# Side-chain changes in a minibinder against an archaeal putative 3-methyladenine DNA glycosylase

## Starting design

The starting design is an 82-residue helical minibinder that sits on its target, a putative 3-methyladenine DNA glycosylase from Archaea, mainly through its second helix. All structures and binding outcomes here are computed, not measured.

Target sequence: MLELSRLSSTESWSTDRKLETQQGKVLPIKFYSRATLSVARDLLGKVLRVRDGRTWRSGYIVEDEAYLRDDPACHSYNGLTKRNQSMFKGPGTAYIYCIHQVHCINAVTRPGEAVLIRAIEPIQNIRSSTNGPGRLCRALGITRDKHDGLSFVDSKGLQIASDGKFAKFGLGVSPRVGISKAVDEPYRFFVEDNLYLSR

Starting binder sequence: QLTEEEEEELEEEIDDLLEELEEEYGENSEEVWEIRLVYEDLPDEEKPIYLKVVRAAREASGNGNIDVDEIYETYQEVIQEQ

This is the structural model for those sequences.
């Protein structure tokens, strides 16, 4: 009786054993606790992944933008607000904002500074476009309600990791996209010639 | 589906409109930033419709009482009528 019951239970309903194995090492807090421009460059080729029940959705980060504290285009330029509280929580925090159902995800580096993730190259379970900050969030199932304020370092369901599989690439640098302040600062970083770039 | 040429023309139209709005409302306009964020997220076939709603709202408002929430709601109503 016990042997049959244990085998049946183990095979059928062990949710922990049925979770998809994820390759790569979750980036530690010290990865984020650096100069924001360095983090923005080093995030390229890393895996952004989100847990969906027993599966994961994921992609390689191929485009991002840096926002510095003294930058008038940064959401924290005028200080702490109700909407940007996660931006002040510390390195490795996900800061997500939502405008008219468009969600955008940022990785916090220093209080009031962050890297906006703008595009990913699909890896697992992606069924819609990923060539834009709102598009990638929709494709991954990232929302402000579910994910804002989570730690990329400690969360079991929202992670950035290094899998060592992204091919060597040419680093692209340009001004940021879609901003009206500090428009000339070269704070956009991207994988040159990648098919999934937003621009 | 838009062709590559139609996409380029549309991008020029949005860039021109946003420049005009920035001249009217200032370089630091949160409204302009929100309009571009939504526009870039839209399916390509819906972008021309959104642009028309933005233009109509600007014309109705005159000097800068653009209501981004009303623009988005109007756009959604127009899409549902299509």
């Amino acid at each position: 009786m016990l042997e049959l019951s244990r085998l049946s239970s183990t095979e059928s309903w062990s949710t922990d054993r049925k979770l998809e194995t994820q390759q790569g090492k979750v980036l530690p807090i010290k990865f984020y606790s650096r100069a924001t421009l360095s983090v923005a460059r080093d995030l390229l080729g890393k895996v952004l992944r989100v847990r969906d029940g027993r599966t994961w959705r994921s992609g390689y980060i191929v485009e991002d933008e840096a926002y510095l504290r003294d930058d008038p285009a940064c959401h924290s330029y005028n200080g702490l607000t109700k909407r940007n509280q996660s931006m002040f929580k510390g390195p490795g925090t996900a800061y997500i904002y939502c405008i008219h159902q468009v969600h955008c995800i940022n990785a916090v580096t220093r209080p009031g500074e962050a890297v906006l993730i703008r595009a990913i190259e699909p890896i697992q379970n992606i069924r819609s476009s990923t060539n834009g900050p709102g598009r990638l969030c929709r494709a991954l199932g990232i929302t402000r309600d579910k994910h804002d304020g989570l730690s990329f370092v400690d969360s079991k369901g929202l992670q950035i990791a290094s899998d060592g599989k992204f091919a060597k690439f040419g680093l692209g640098v340009s001004p940021r996209v879609g901003i009206s302040k500090a428009v000339d600062e070269p704070y956009r970083f991207f994988v040159e010639d990648n098919l999934y770039l937003s621009r | 589906q838009l062709t590559e040429e139609e996409e380029e023309e549309l991008e020029e139209e949005i860039d021109d409109l946003l420049e005009e709005l920035e001249e009217e409302y200032g370089e630091n306009s949160e409204e302009v930033w929100e309009i571009r964020l939504v526009y870039e997220d839209l399916p390509d076939e819906e972008k021309p419709i959104y642009l028309k709603v933005v233009r109509a709202a600007r014309e109705a408002s005159g000097n800068g009482n653009i209501d981004v929430d009303e623009i988005y709601e109007t756009y959604q109503e127009v899409i549902q009528e299509q």

On helix 2, binder Trp33 and Leu37 cover a largely nonpolar patch of target strand residues: Tyr97, Ile99, Val102 and Cys104. Binder Asp41 pairs with target Arg138 and hydrogen-bonds to the backbone of neighboring Arg135. At the margins, helix 4 meets target His100, while helix 1 and the following loop reach target Ser180 and Lys181.

Changes are always in the binder. Each variant is built on and compared with the baseline, the best design up to that point.

## Variant 1: p.Asn28Thr

The p.Asn28Thr change makes predicted binding essentially no different. In the loop before helix 2, Asn28 rests against target Lys181, whereas threonine touches target Pro72 and Val183. One peripheral contact appears to be about as useful as another, and the baseline stands.

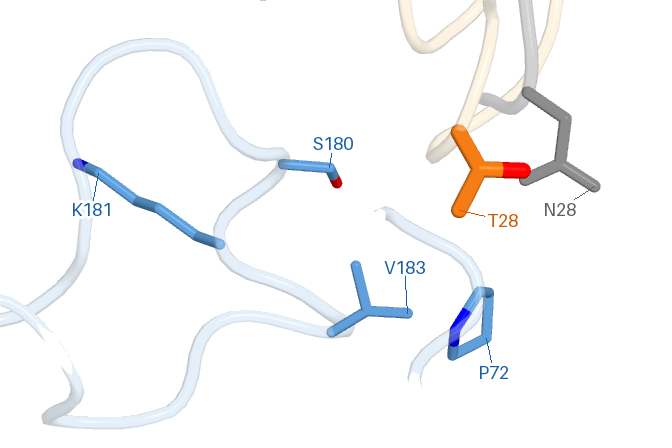
Close-up of p.Asn28Thr with target Pro72, Ser180, Lys181 and Val183, showing the old side chain in gray, the new in orange and target residues in blue. Only one of the repeated predictions is pictured each time, with dashes for its possible hydrogen bonds; the text goes by what most predictions agree on, which may be fewer bonds.

## Variant 2: p.Trp33Phe, p.Asp41Ala and p.Val54Ala

What these changes produce is weaker predicted binding, with no reliable placement of the binder. Phenylalanine shrinks the ring that lies on target His75, Tyr97 and Ile99, and alanine removes the carboxylate paired with target Arg138. Binder Val54, in helix 3, has no lasting target contact to lose. The three effects cannot be separated, and none of the changes is kept.

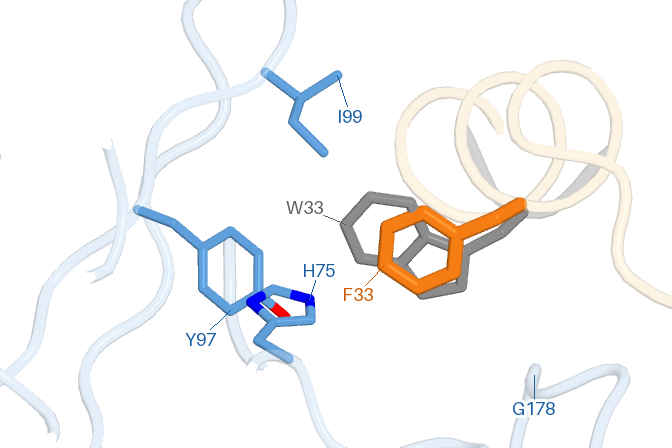
Close-up of p.Trp33Phe with target His75, Tyr97, Ile99 and Gly178.

## Variant 3: p.Asp41Ala

Alone, p.Asp41Ala seems to diminish predicted affinity sharply, leaving the binding mode uncertain. Aspartate lies against target Val102, accepts a hydrogen bond from the Arg135 backbone and forms a salt bridge with Arg138. A methyl group can supply neither polar interaction, which suggests that the starting interface depends on them. Asp41 stays.

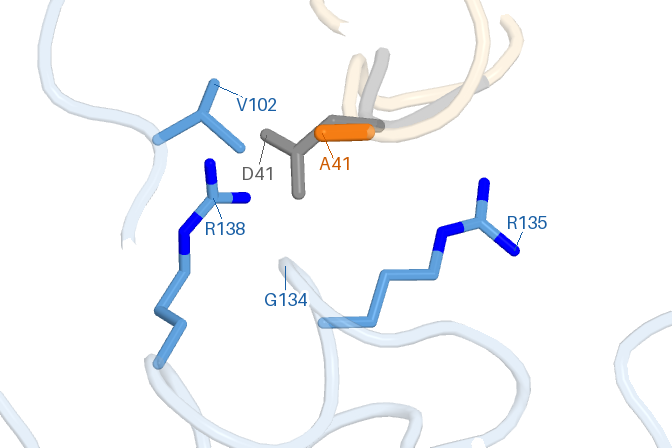
Close-up of p.Asp41Ala with target Val102, Gly134, Arg135 and Arg138.

## Variant 4: p.Glu40Asp

The predicted affinity conferred by p.Glu40Asp exceeds that of the baseline. Glu40, late in helix 2, hydrogen-bonds through its backbone to target Arg135. Aspartate keeps the negative charge on a shorter side chain but only grazes target Arg135 and Arg199, so the contacts do not explain the gain. This variant becomes the baseline.

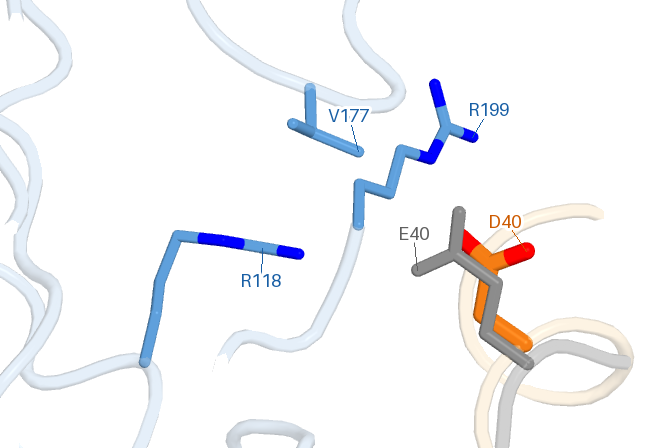
Close-up of p.Glu40Asp with target Arg118, Val177 and Arg199.

## Variant 5: p.Trp33Phe, p.Glu34Asp and p.Tyr72Phe

With these changes, predicted binding holds roughly steady, although the binder shifts position. Phe33 leaves target Ile99 and reaches Cys104 and Leu116. Asp34 exchanges the glutamate's salt bridge with target Arg83 for a hydrogen bond to Tyr97. Phe72, lacking a hydroxyl, still touches target His100 but no longer bonds to its backbone.

Elsewhere, binder Glu11 and Asp15 gain salt bridges to target Arg199 and Lys181, and binder Val38 leaves His100. Gains and losses may cancel, and the baseline is unchanged.

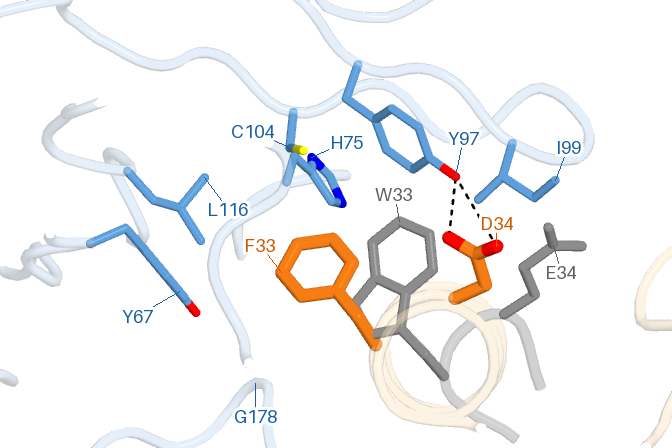
Close-up of p.Trp33Phe and p.Glu34Asp with target Tyr67, His75, Tyr97, Ile99, Cys104 and Leu116.

## Variant 6: p.Glu11Gly, p.Asn28Trp and p.Pro43Met

Per the model, binding after these changes moves downward. Trp28 adds contact with target Ser180 and Lys181, where the baseline's asparagine has no stable partner. Met43, like the proline, only brushes target Arg135, and Gly11 loses a faint contact with target Arg199. Glycine may destabilize helix 1 and losing proline may loosen its loop, but neither effect is isolated. The set is dropped.

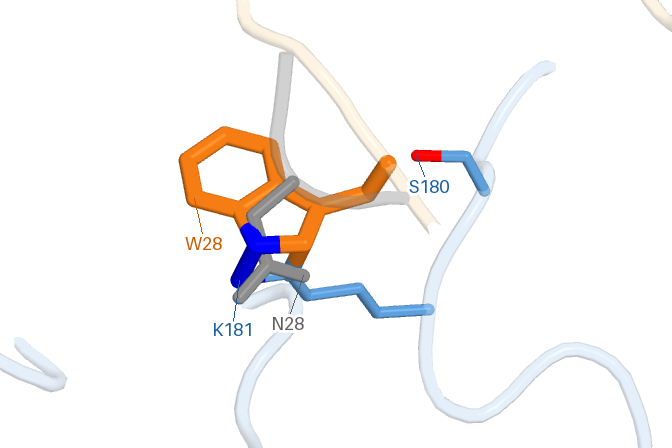
Close-up of p.Asn28Trp with target Ser180 and Lys181.

## Variant 7: p.Trp33Phe, p.Arg36Asn and p.Asp41Ala

This combination makes predicted binding much weaker and yields no dependable complex. Arg36, on helix 2, lies against target Gly178 and near the like charge of Arg199, so a neutral residue might relieve repulsion. However, the variant also trims the ring at position 33 and removes the carboxylate that binds target Arg138. The result resembles that of p.Asp41Ala alone, and the baseline remains.

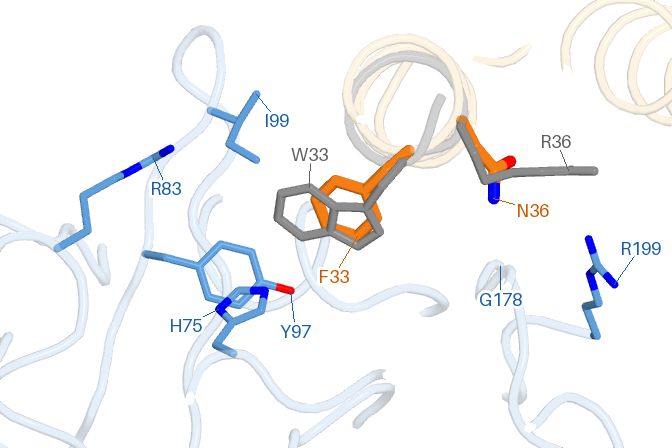
Close-up of p.Trp33Phe and p.Arg36Asn with target His75, Tyr97, Ile99, Gly178 and Arg199.

## Variant 8: p.Trp33Met, p.Val68Leu and p.Gln76Tyr

What this set produces is far weaker predicted binding, without a well-defined position on the target. Flexible methionine replaces the flat ring against target His75 and Tyr97. On helix 4, larger side chains replace Val68, which touches target His100, and Gln76, which skims target Gln101. Lost aromatic packing and crowding are both plausible causes. Nothing is carried forward.

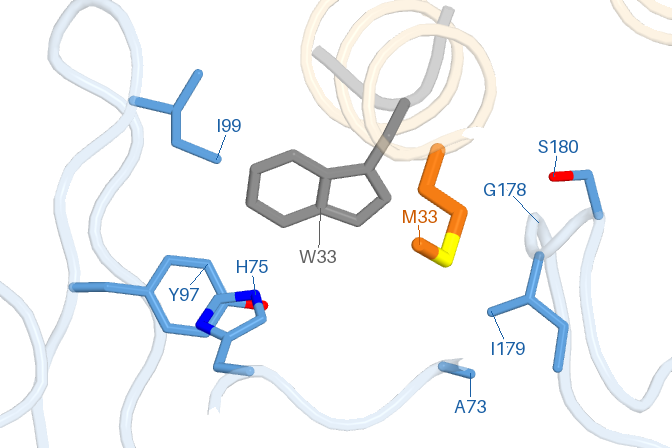
Close-up of p.Trp33Met with target Ala73, His75, Tyr97 and Ile99.

## Variant 9: p.Glu11Arg, p.Glu30Gln and p.Glu34Asp

These changes seem to enhance predicted affinity. Binder Glu30 and Glu34 both give up salt bridges with target Arg83. Instead, Gln30 hydrogen-bonds to target His75 and Tyr97, while Asp34 bonds to Tyr97 and stays against Ile99. Arg11 comes to rest on target Arg199 despite their like charges.

Binder Leu37 and Asn28 gain contact with target Tyr97 and Ala73, respectively, while Trp33 leaves Ile99 and Tyr72 loses its bond to His100. Hydrogen bonds around the nonpolar patch may be worth more than the former ion pairs, though no single change can be credited. All three join Asp40 in the new baseline.

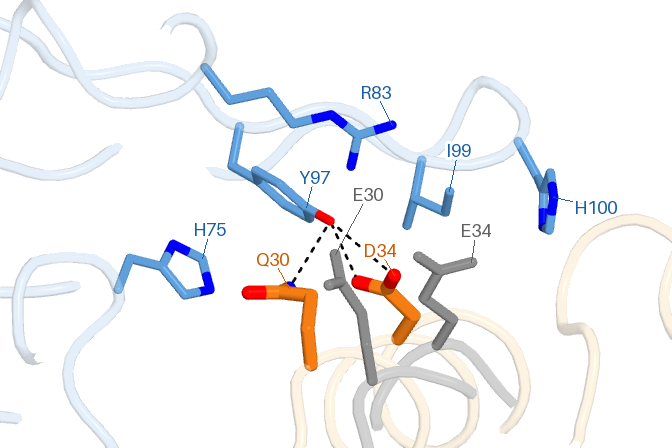
Close-up of p.Glu34Asp and p.Glu30Gln with target His75, Arg83, Tyr97 and Ile99.

## Variant 10: p.Glu22Arg, p.Glu27Leu and p.Leu42Arg

The predicted affinity conferred by these changes trails that of the baseline. Arg22 largely withdraws from target Ser180, and Leu27 loses the glutamate's contact with target Val183. Arg42 preserves the backbone hydrogen bond to target Arg135 but brings positive charge close to Arg138. Repulsion from this basic surface may outweigh new contacts elsewhere, including a bond from binder Ser29 to target Ser180. The variant is set aside.

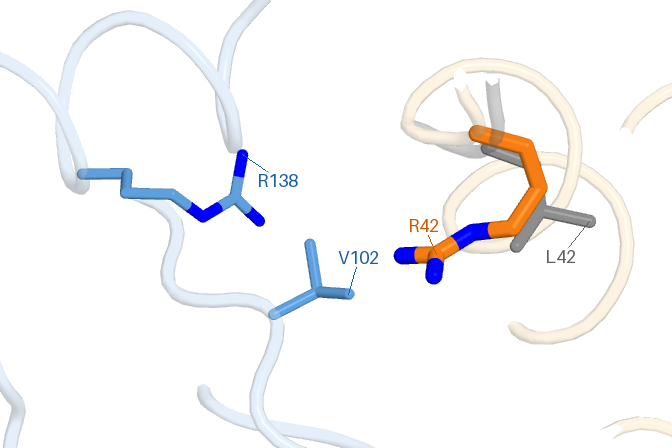
Close-up of p.Leu42Arg with target Val102 and Arg138.

## Variant 11: p.Arg36Asn, p.Asp41Ala and p.Asn65Pro

Here predicted binding holds about level with the baseline. Ala41 loses the aspartate's polar interactions but still touches target Val102 and hydrogen-bonds through its backbone to Arg138. Asn36 stays on target Gly178 and adds a bond to Arg199, while binder Leu37 extends to target Cys104 and Pro133. Position 65 has no consistent target contact either way.

Losing Asp41 is therefore tolerable in this setting, perhaps because the interface is now better supported around Tyr97. The baseline is nevertheless retained.

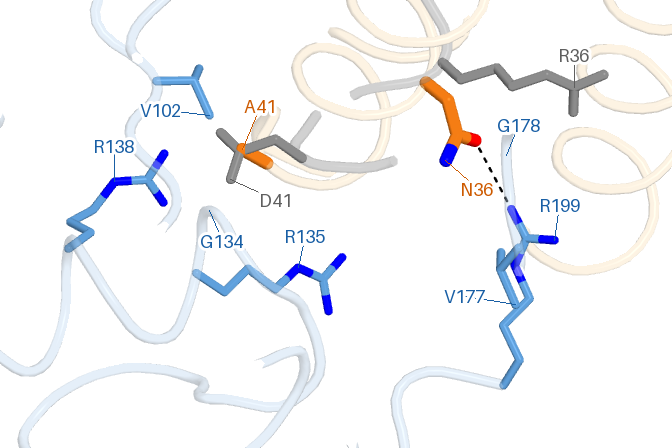
Close-up of p.Asp41Ala and p.Arg36Asn with target Val102, Arg135, Arg138, Gly178 and Arg199.

## Variant 12: p.Glu20Gln, p.Trp33Phe and p.Tyr72Phe

According to the model, binding after these changes declines. Phe33 touches target His75 and Tyr97 just as tryptophan does, Phe72 remains on target His100, and position 20 stays clear of the target. Binder Leu37 even gains target Cys104. The smaller ring at position 33 finds no new partners here, but the contacts offer no clear explanation. The changes are not adopted.

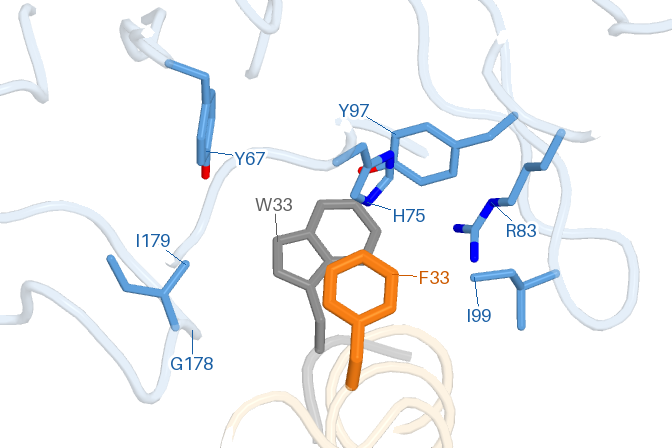
Close-up of p.Trp33Phe with target Tyr67, His75, Tyr97 and Ile99.

## Variant 13: p.Trp33Phe, p.Arg36Asn and p.Asp40Glu

Together, these changes make predicted binding stronger. Phe33 keeps target His75 and Tyr97 and adds Tyr67, Cys104 and Leu116. Asn36 maintains contact with target Gly178 without a positive charge. The restored Glu40 retains the backbone bond to target Arg135 that Asp40 makes in this baseline, and its longer side chain reaches Arg118 in a salt bridge. Binder Leu18 and Leu37 also gain target Gly178 and Cys104, respectively.

Since aspartate is favored at position 40 in variant 4 and Phe33 accompanies a loss in variant 12, the benefit probably depends on the combination. This variant becomes the baseline.

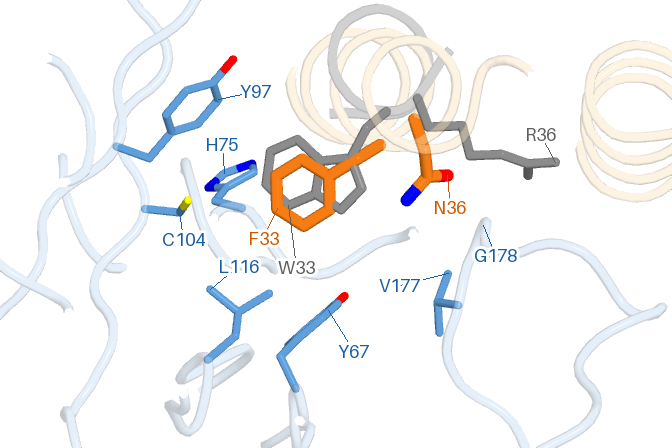
Close-up of p.Trp33Phe and p.Arg36Asn with target Tyr67, His75, Tyr97, Cys104, Leu116 and Gly178.

## Variant 14: p.Phe33Trp, p.Leu37Tyr and p.Asp69Leu

What these changes produce is a steep fall in predicted binding, and the binder's placement becomes uncertain. Leu37 fits among target Tyr97, Ile99, Val102, Cys104 and Pro133, where tyrosine may be too bulky, especially beside a restored tryptophan. Leucine at position 69 also cannot replace the aspartate's hydrogen bond to target His100. The baseline stands.

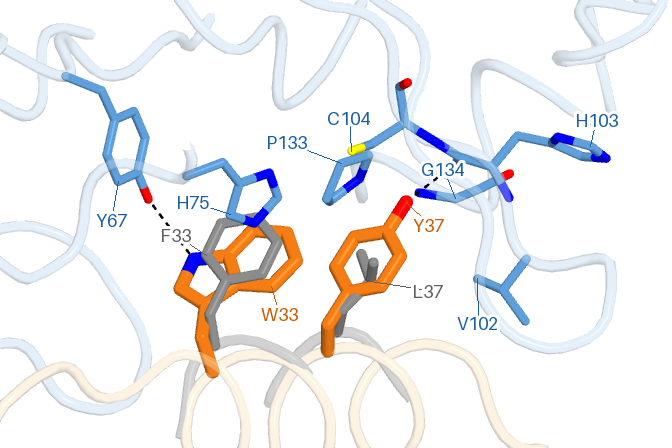
Close-up of p.Leu37Tyr and p.Phe33Trp with target Tyr67, His75, Val102, Cys104 and Pro133.

## Variant 15: p.Leu37Ala, p.Asp41Glu and p.Asp69Glu

This set seems to diminish predicted affinity greatly, and no trustworthy complex emerges. Ala37 would leave much of the nonpolar patch uncovered. The glutamates preserve charge, but their extra length may misplace the carboxylates that meet target Arg135, Arg138 and His100. Which matters most is unresolved, and none is kept.

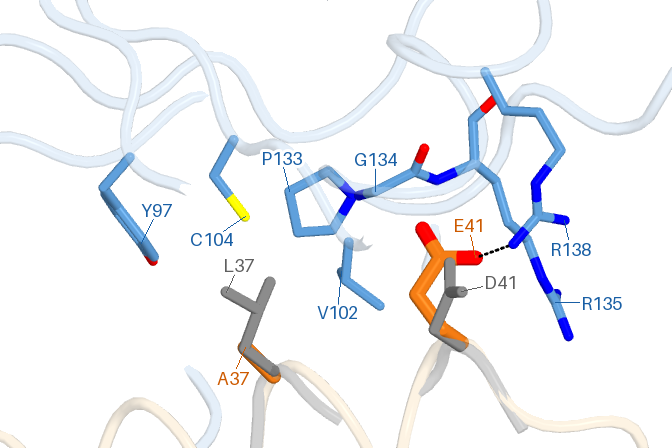
Close-up of p.Asp41Glu and p.Leu37Ala with target Tyr97, Val102, Cys104, Pro133, Arg135 and Arg138.

## Final design

The best design overall is variant 13, with a confidently modelled interface and far better predicted binding than the start. It carries p.Glu11Arg, p.Glu30Gln, p.Trp33Phe, p.Glu34Asp and p.Arg36Asn, and position 40 is back to glutamate.

Final binder sequence: QLTEEEEEELREEIDDLLEELEEEYGENSQEVFDINLVYEDLPDEEKPIYLKVVRAAREASGNGNIDVDEIYETYQEVIQEQ

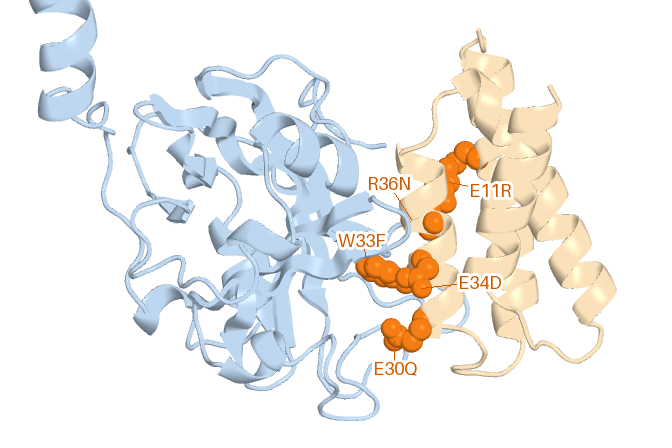
The whole final complex, with the target in pale blue, the binder in pale orange and side chains that differ from the start as orange spheres.

## What the target asks of a binder

The predictions favor a helix that lays an aromatic ring at position 33 and a medium aliphatic side chain at 37 on the target's strands around Tyr97 and Cys104. Phenylalanine and leucine serve best, although phenylalanine's advantage depends on context. Beside them, the favored design has hydrogen-bonding residues: Gln30 meets target His75 and the backbone of Pro72 to Cys74, and Asp34 meets Tyr97.

Toward the target's arginines, the predictions favor a neutral residue at 36 and acidic ones at 40 and 41. Glu40 pairs with target Arg118, though aspartate is preferred in the starting background. Asp41 pairs with target Arg138, and its removal is tolerated only in a remodelled interface. On helix 4, Asp69 and Tyr72 hold target His100.

Changes to avoid, on the evidence of combined variants, include resizing Leu37, losing the ring at 33, replacing Asp69 and placing positive charge near target Arg138. Extra contacts in the peripheral loop at position 28 bring no predicted benefit in the variants that alter it.